Target, pantetheine-phosphate adenylyltransferase from Mycoplasmoides: MKTKKALFAGTFEIFHSGHVDVLLQAAGLFDFVYVAVSYNPYKTNASPIDERLERAQAKIAELKLTNVAVIKNNGFGVICARLNGCQYLVRGIRNVNDVQHELDLATRNQELEPTIRTVLLVAKNELRHTSSTNILTPKK

Starting antibody Fv, with each chain numbered sequentially: VH: EVQLVQSGAEVKKPGESLRISCKGSGYTFTDAIISWVRQMPGKGLEWMGRIYPGNSRTNYSPSFQGHVTLSADKSISTAYLQWSSLKASDTAIYYCARQVMIRHRVSISWGQGTLVTVSS VL: DIQMTQSPSSLSASVGDRVTITCRASQSINIYVNWYQQKPGKAPKLLIYAVYFLASGVPSRFSGRLSGTDFTLTISSLQPEDFATYYCQQLDEDLYTFGQGTKVEIK

The predicted pose of the binder on its target:
């Protein structure tokens, strides 16, 4: 019986309820899930990686998930997945705009690591409308 | 269209101070990194440092730390490179470059360069 | 500091030739390596970011590859407009380091 491992990568500036929903789904589908907090020098406004790692670790501990670990990703998520023995990348989608972006990303990842497959998980209906402009913040 | 317009050429003497500018337009100034790159005559590119104008966070190359200061004025969408005391070895062309990642694509826009001549 | 040693320093090639330029990192780094083209009197232009991805508007004859600590830029069929100097740049650990450059001359 082959262990099925997945990697859920992102900036995870704040590990919000949409991320938790996707993680819970992945933890139920795969034998093990890595939450990979990404360093990305092309992105400009992320908090220091150590702070983001600590917050993600605290959130995972709060959820009491026994088949999840938090790691640092210093590169492409798909390379991080290969290095950690994962066969799958997990991404969440909320709406049609997410689908196109995730298909573009999955295509690039497949070119880099053909043996690693992307799994798109649909967020709970009540969480699909969460955005930086919607959640608990007045619309501008 | 994204544009970075740098201040004009400068001729200076060693020991003088100088501030050169890089004015951005066509994008939200606080959403992108501004890097500064030196190119000495006939030589390659050297990264000097970067600034994130949104919070003024800077990172410097060790070769330039303590010698130059990066700053930005959000109200006029302008980044600055400043020397308190120029050296003859500061003679070079200086580029600013705007770096951003939008939807998994990296975009870099460059200023036209500012020639600084420091004659000993 | 991470150093990027670029080779060759210059080369001459004919239109249609396959050209390969290598940058070797002084230590193991990740995939945050850019390639730039610079023509005389002009600012640099981004060709490739994160080892593999073409910047907008860059022709498909340009490609990048990683093997160990060696990062390569390949021009599959050199064109007259490819006469330029090429630079790699690594962006790991928030210290961005350029290679020394490779001048490509068209015969």

The structures and binding effects here are computed rather than measured, and may be mistaken.

Trial 1, heavy-chain Gln99Val, leaves predicted affinity about the same. This CDR-H3 glutamine hydrogen-bonds to the backbone of target Pro41, whereas valine only grazes target Tyr42 and Thr44. A new bond from the light-chain Glu93 backbone to target Tyr39 may compensate. The starting design remains the parent, the best so far.

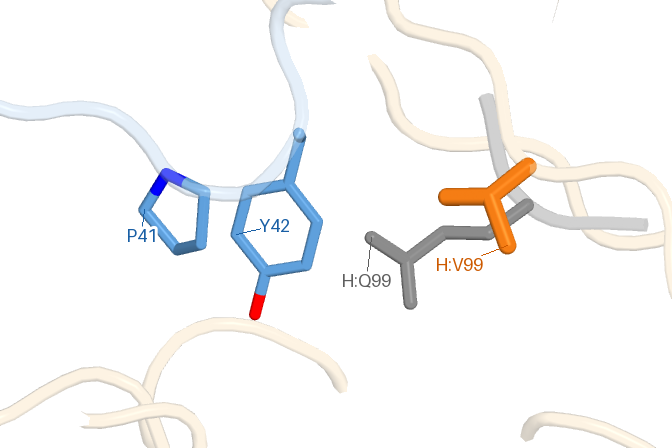
Heavy-chain Gln99Val, old side chain gray and new orange, with target Pro41 and Tyr42 in blue. Dashes in these pictures mark polar contacts in a single prediction; the discussion ignores those that don't recur across predictions.

Trial 2, heavy-chain Arg50His + Ile102Thr + light-chain Ile31Leu, is expected to enhance affinity greatly and becomes the parent. In CDR-L1, Ile31 lies against target Gly75 and Phe76, while leucine only brushes target Asn74. Light-chain Tyr32 and Val51 now reach Phe76, possibly enclosing its ring better. Neither new heavy-chain residue holds a steady contact, and no single change can be credited.

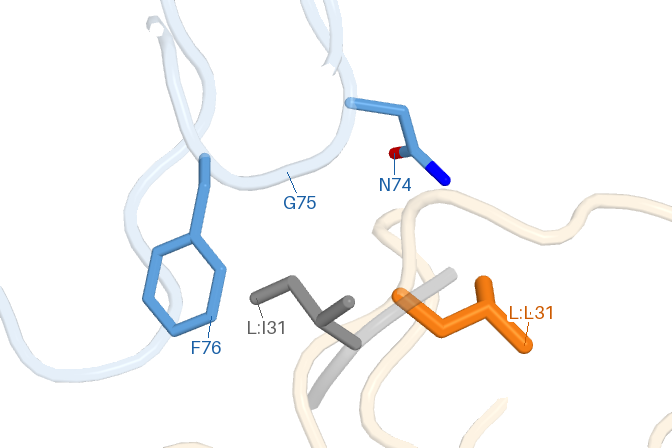
Light-chain Ile31Leu beside target Asn74, Gly75 and Phe76.

In trial 3, heavy-chain Tyr52Arg + Met101Glu + light-chain Glu93Asp, predicted affinity decreases, and the parent stays. Glu93 in CDR-L3 forms a salt bridge with target Lys72 and bonds to the backbone of target Ile49. Aspartate keeps the charge but loses both, perhaps for lack of reach. Heavy-chain Arg52 and Glu101 still meet target Thr44 and Tyr42, respectively, but bring charge to previously neutral contacts.

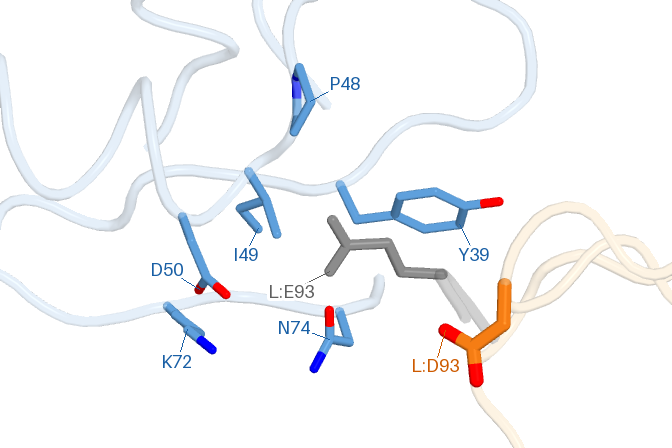
Light-chain Glu93Asp with target Tyr39, Ile49 and Lys72.

Trial 4, heavy-chain Val106Ala, is computed to be unfavorable and is dropped. The CDR-H3 valine rests against target Tyr42, which alanine scarcely reaches. The pose shifts and light-chain Tyr32 also leaves that ring, suggesting that valine's bulk helps seat this target loop.

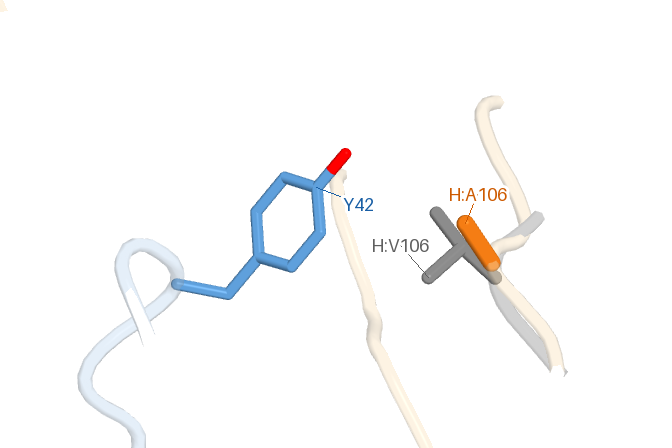
Heavy-chain Val106Ala at target Tyr42, with the old binder overlaid on the new pose.

With trial 5, light-chain Leu31Ile + Tyr52Arg + Phe53Tyr, predicted affinity decreases sharply, so the parent stands. Tyr52 in CDR-L2 covers target Phe76, Arg108 and Leu112. Arginine gives up that surface and sits near target Arg82, where repulsion is plausible. In the shifted pose, light-chain Ile31 and Tyr53 both touch target Ile79.

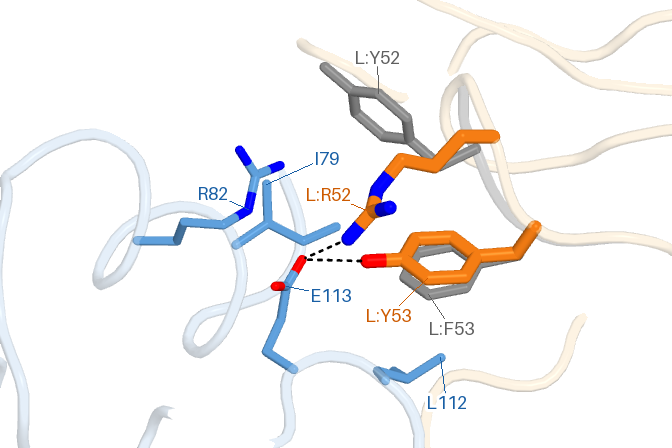
Light-chain Tyr52Arg + Phe53Tyr near target Ile79, Arg82 and Leu112.

Trial 6, light-chain Phe53Tyr alone, is expected to enhance affinity and is carried forward. Phenylalanine leans on target Arg108, while tyrosine, in a shifted pose, settles against target Phe76, Ile79 and Leu112. Covering this hydrophobic patch probably helps. The result also points to the other two changes as the trouble in trial 5.

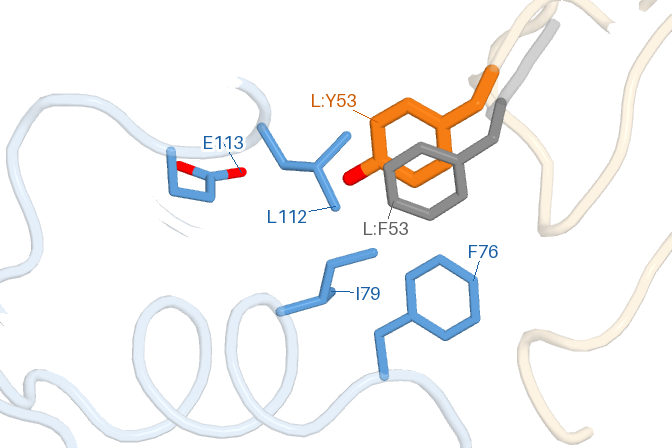
Light-chain Phe53Tyr among target Phe76, Ile79, Leu112 and Glu113.

Trial 7, heavy-chain Ile33His + light-chain Leu31His + Ala50Tyr, is computed to be strongly unfavorable and is discarded. Light-chain Ala50 fits against target Phe76, and the much larger tyrosine spreads onto target Gly75 and Ile79, which may drive the accompanying shift in pose. Light-chain His31 loses leucine's backbone bond to target Asn74, and heavy-chain position 33 moves from target Tyr42 to Pro41.

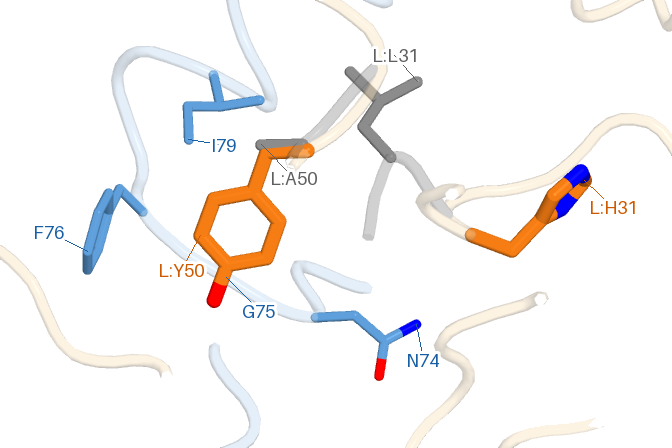
Light-chain Ala50Tyr + Leu31His with target Asn74, Gly75, Phe76 and Ile79.

Trial 8 combines heavy-chain His104Trp + light-chain Glu93Tyr + Tyr96Val. Predicted affinity decreases greatly, and none is kept. Each removes a polar link: His104 bonds to target Asn109, Glu93 now pairs with target Arg52, and Tyr96 bonds to the backbone of target Pro41. The new aromatics still find packing partners, but valine has no steady contact. Packing apparently cannot make up for these losses.

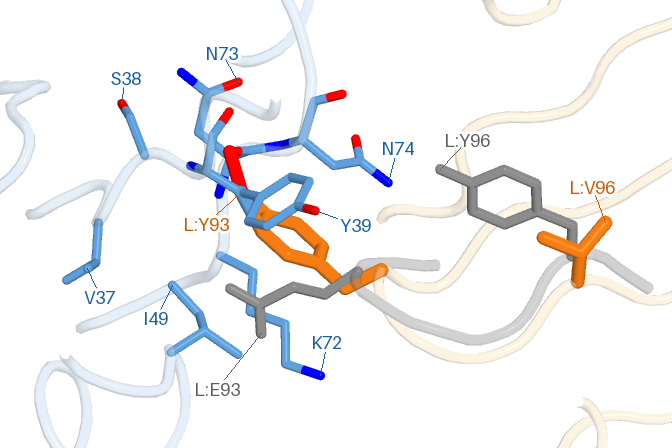
Light-chain Glu93Tyr + Tyr96Val with target Tyr39, Ile49 and Lys72.

Trial 9, heavy-chain Gln99Val + light-chain Leu31Gln + Glu93Leu, is expected to reduce affinity substantially and is set aside. The first two changes preserve their contacts with target Tyr42 and Asn74. Leucine cannot replace Glu93's salt bridge to target Arg52 or its bond to the target Ile49 backbone, making the lost carboxylate the likeliest cause, though it is not tested alone.

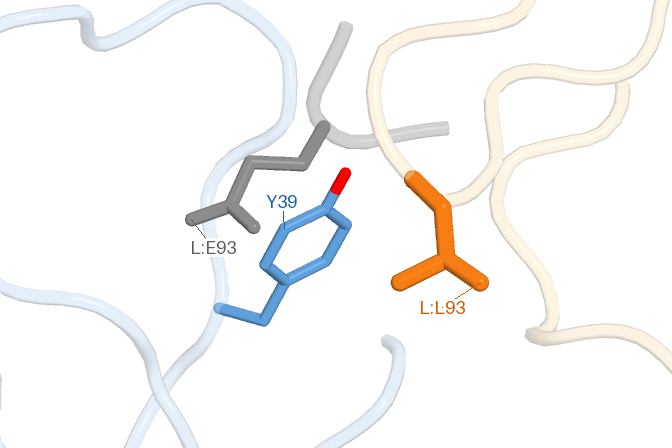
Light-chain Glu93Leu beside target Tyr39.

For trial 10, heavy-chain Tyr52Gln, predicted affinity decreases, so tyrosine stays. Its CDR-H2 ring spans target Lys43, Thr44 and Asn45, while glutamine touches only Thr44. Heavy-chain His50 and Asn55 also lose contacts with that threonine, suggesting that the broad ring steadies its neighbors against the loop.

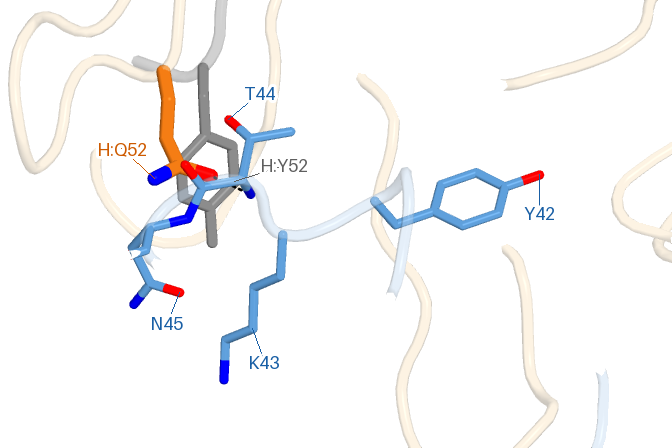
Heavy-chain Tyr52Gln along target Tyr42, Lys43, Thr44 and Asn45.

Trial 11, heavy-chain Ile33Leu + Asn55Tyr + light-chain Tyr32Phe, is computed to be unfavorable and is not adopted. Light-chain Phe32 keeps extensive ring packing but lacks the hydroxyl for bonding to the backbone of target Tyr39 and Gly75. Heavy-chain Leu33 moves from target Tyr42 to Thr44, and heavy-chain Tyr55 gains bonds to the backbone of target Asn45, Ala46 and Ser47. The pose is different, so the cause is hard to assign.

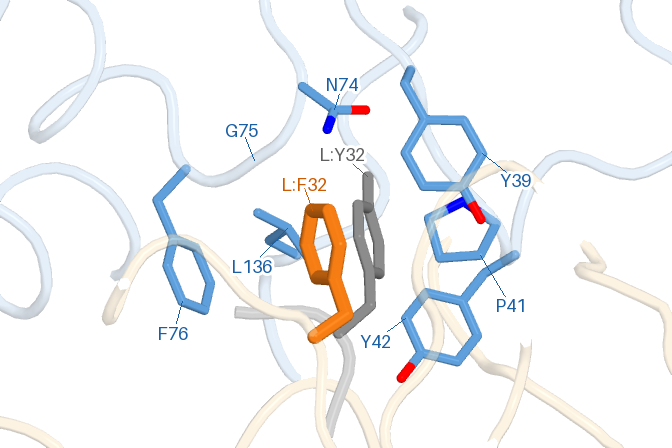
Light-chain Tyr32Phe with target Tyr39, Pro41, Gly75 and Phe76.

Trial 12, light-chain Asn34Asp + Tyr49Phe + Tyr52Val, is expected to reduce affinity greatly, leaving the parent in place. Framework Tyr49 touches target Phe76 and hydrogen-bonds to target Arg108, whereas phenylalanine does neither and meets target Tyr42. Light-chain Val52 trades target Ile79 for Leu112. Light-chain Asp34 retains the bond to target Tyr42, although placing a charge there may be costly.

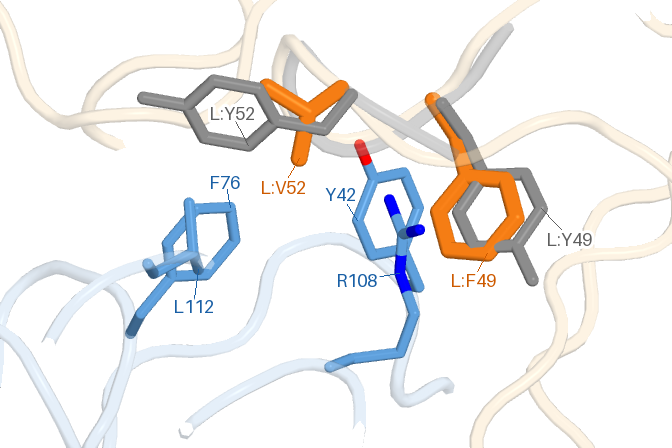
Light-chain Tyr49Phe + Tyr52Val with target Tyr42, Phe76, Arg108 and Leu112.

In trial 13, heavy-chain Arg57Thr + His104Met + light-chain Tyr49Val, predicted affinity decreases steeply, and the changes are dropped. Threonine loses arginine's bonds to the backbone of target Thr44 and Ala46. Methionine and valine both stay against target Phe76, but the bonds from these positions to target Arg108 and Asn109 disappear as the pose shifts. Nonpolar contact alone again seems insufficient.

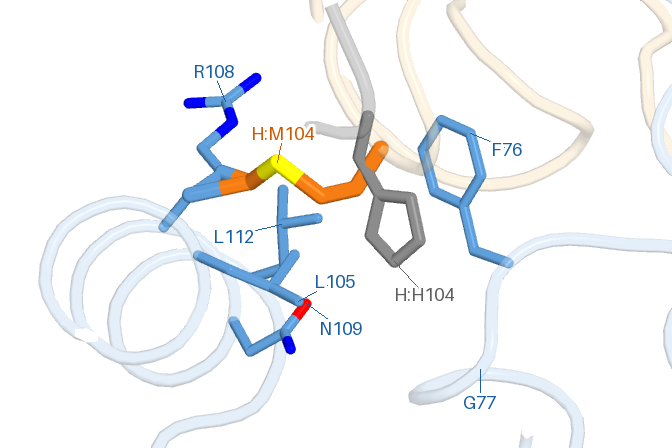
Heavy-chain His104Met among target Phe76, Leu105, Arg108 and Asn109.

Trial 14, heavy-chain Tyr52Lys, is computed to be unfavorable, and tyrosine is retained. Like glutamine, lysine keeps target Thr44 but loses target Lys43 and Asn45. Since neutral and charged replacements fare alike, the missing ring is a better explanation than charge.

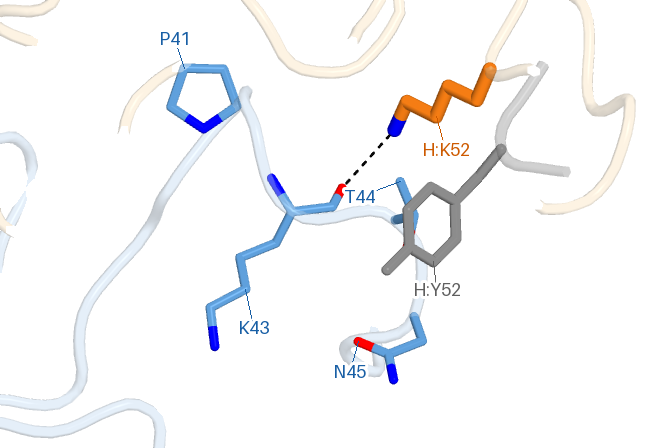
Heavy-chain Tyr52Lys near target Lys43, Thr44 and Asn45.

With trial 15, heavy-chain His50Arg + Arg103Glu + Arg105Lys, predicted affinity increases, giving a new parent. In CDR-H3, Arg103 forms a salt bridge with target Asp104. As the pose shifts, glutamate instead lies against target Phe76 and Leu105, bonds to the target Gly77 backbone, and engages target Arg108 through its own backbone. Heavy-chain Lys105 has less contact with Arg108 than arginine does, probably easing repulsion, while the restored heavy-chain Arg50 only skims the target. Their separate contributions are unknown.

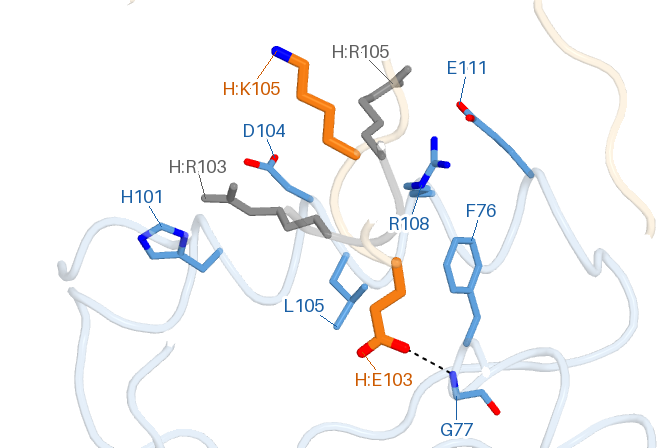
Heavy-chain Arg103Glu + Arg105Lys with target Phe76, Gly77, Asp104 and Arg108.

Trial 16, heavy-chain Val100Trp + light-chain Asn30Ser + Tyr32Ser, is computed to be highly unfavorable and is not kept. Light-chain Tyr32 bridges two target loops, from Tyr39 and Pro41 to Gly75 and Phe76, whereas serine offers only a bond to the target Asn74 backbone. Light-chain Ser30 loses target Tyr39, and heavy-chain Trp100 adds little contact. The serines probably leave this region underfilled, and the pose shifts.

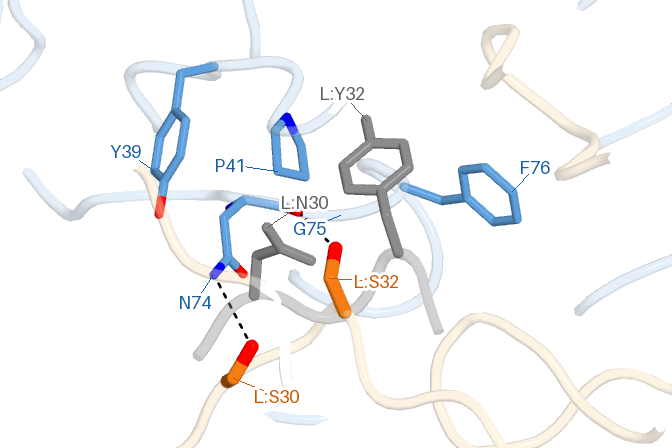
Light-chain Tyr32Ser + Asn30Ser with target Tyr39, Pro41, Asn74 and Phe76.

Trial 17, light-chain Leu91Phe, is expected to reduce affinity greatly, so leucine stays. This CDR-L3 residue lightly touches target Tyr39 and Pro41, and phenylalanine makes fuller contact with the proline. Elsewhere, heavy-chain Met101 loses its backbone bond to target Tyr42, and heavy-chain Glu103 loses target Phe76 and Gly77. The extra bulk may unsettle CDR-H3.

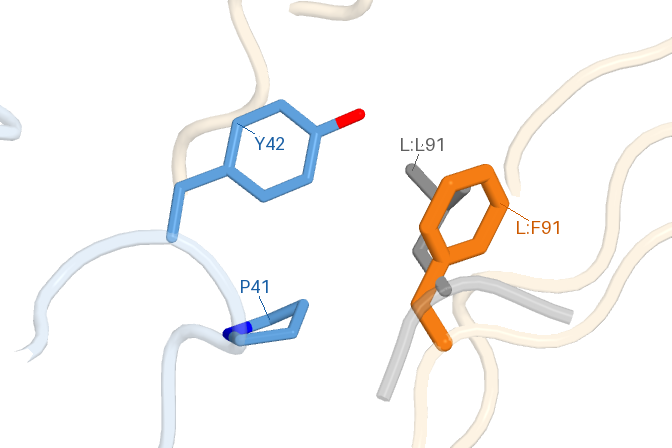
Light-chain Leu91Phe beside target Pro41 and Tyr42.

The best design comes from trial 15 and has much higher predicted affinity than the start. Its net changes are heavy-chain Ile102Thr + Arg103Glu + Arg105Lys + light-chain Ile31Leu + Phe53Tyr.

Final sequence: VH: EVQLVQSGAEVKKPGESLRISCKGSGYTFTDAIISWVRQMPGKGLEWMGRIYPGNSRTNYSPSFQGHVTLSADKSISTAYLQWSSLKASDTAIYYCARQVMTEHKVSISWGQGTLVTVSS VL: DIQMTQSPSSLSASVGDRVTITCRASQSINLYVNWYQQKPGKAPKLLIYAVYYLASGVPSRFSGRLSGTDFTLTISSLQPEDFATYYCQQLDEDLYTFGQGTKVEIK

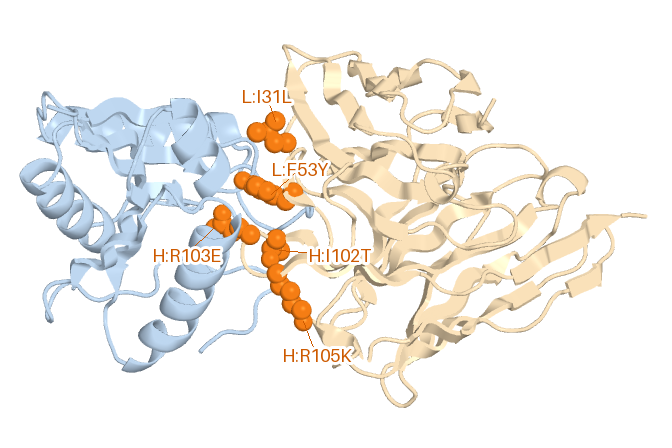
The final complex, with the target pale blue, the binder pale orange and side chains differing from the start as orange spheres.

The predictions favor a binder that surrounds target Phe76 while holding the target loop from Tyr39 to Asn45. On the light-chain side, this means tyrosines that combine packing with hydrogen bonds: Tyr32 between the loops, Tyr49 at target Phe76 and Arg108, and Tyr53 at target Ile79, Leu112 and Glu113. Combined trials also support keeping light-chain Tyr52 and Tyr96, a small Ala50 and the long, acidic Glu93. On the heavy-chain side, the predictions favor an aromatic Tyr52, the nonpolar bulk of Val106, and Glu103 together with Lys105 and Arg50. They disfavor extra bulk at light-chain position 91 and, less certainly, positive charge near target Arg82 or Arg108 and the exchange of hydrogen-bonding side chains for purely nonpolar ones.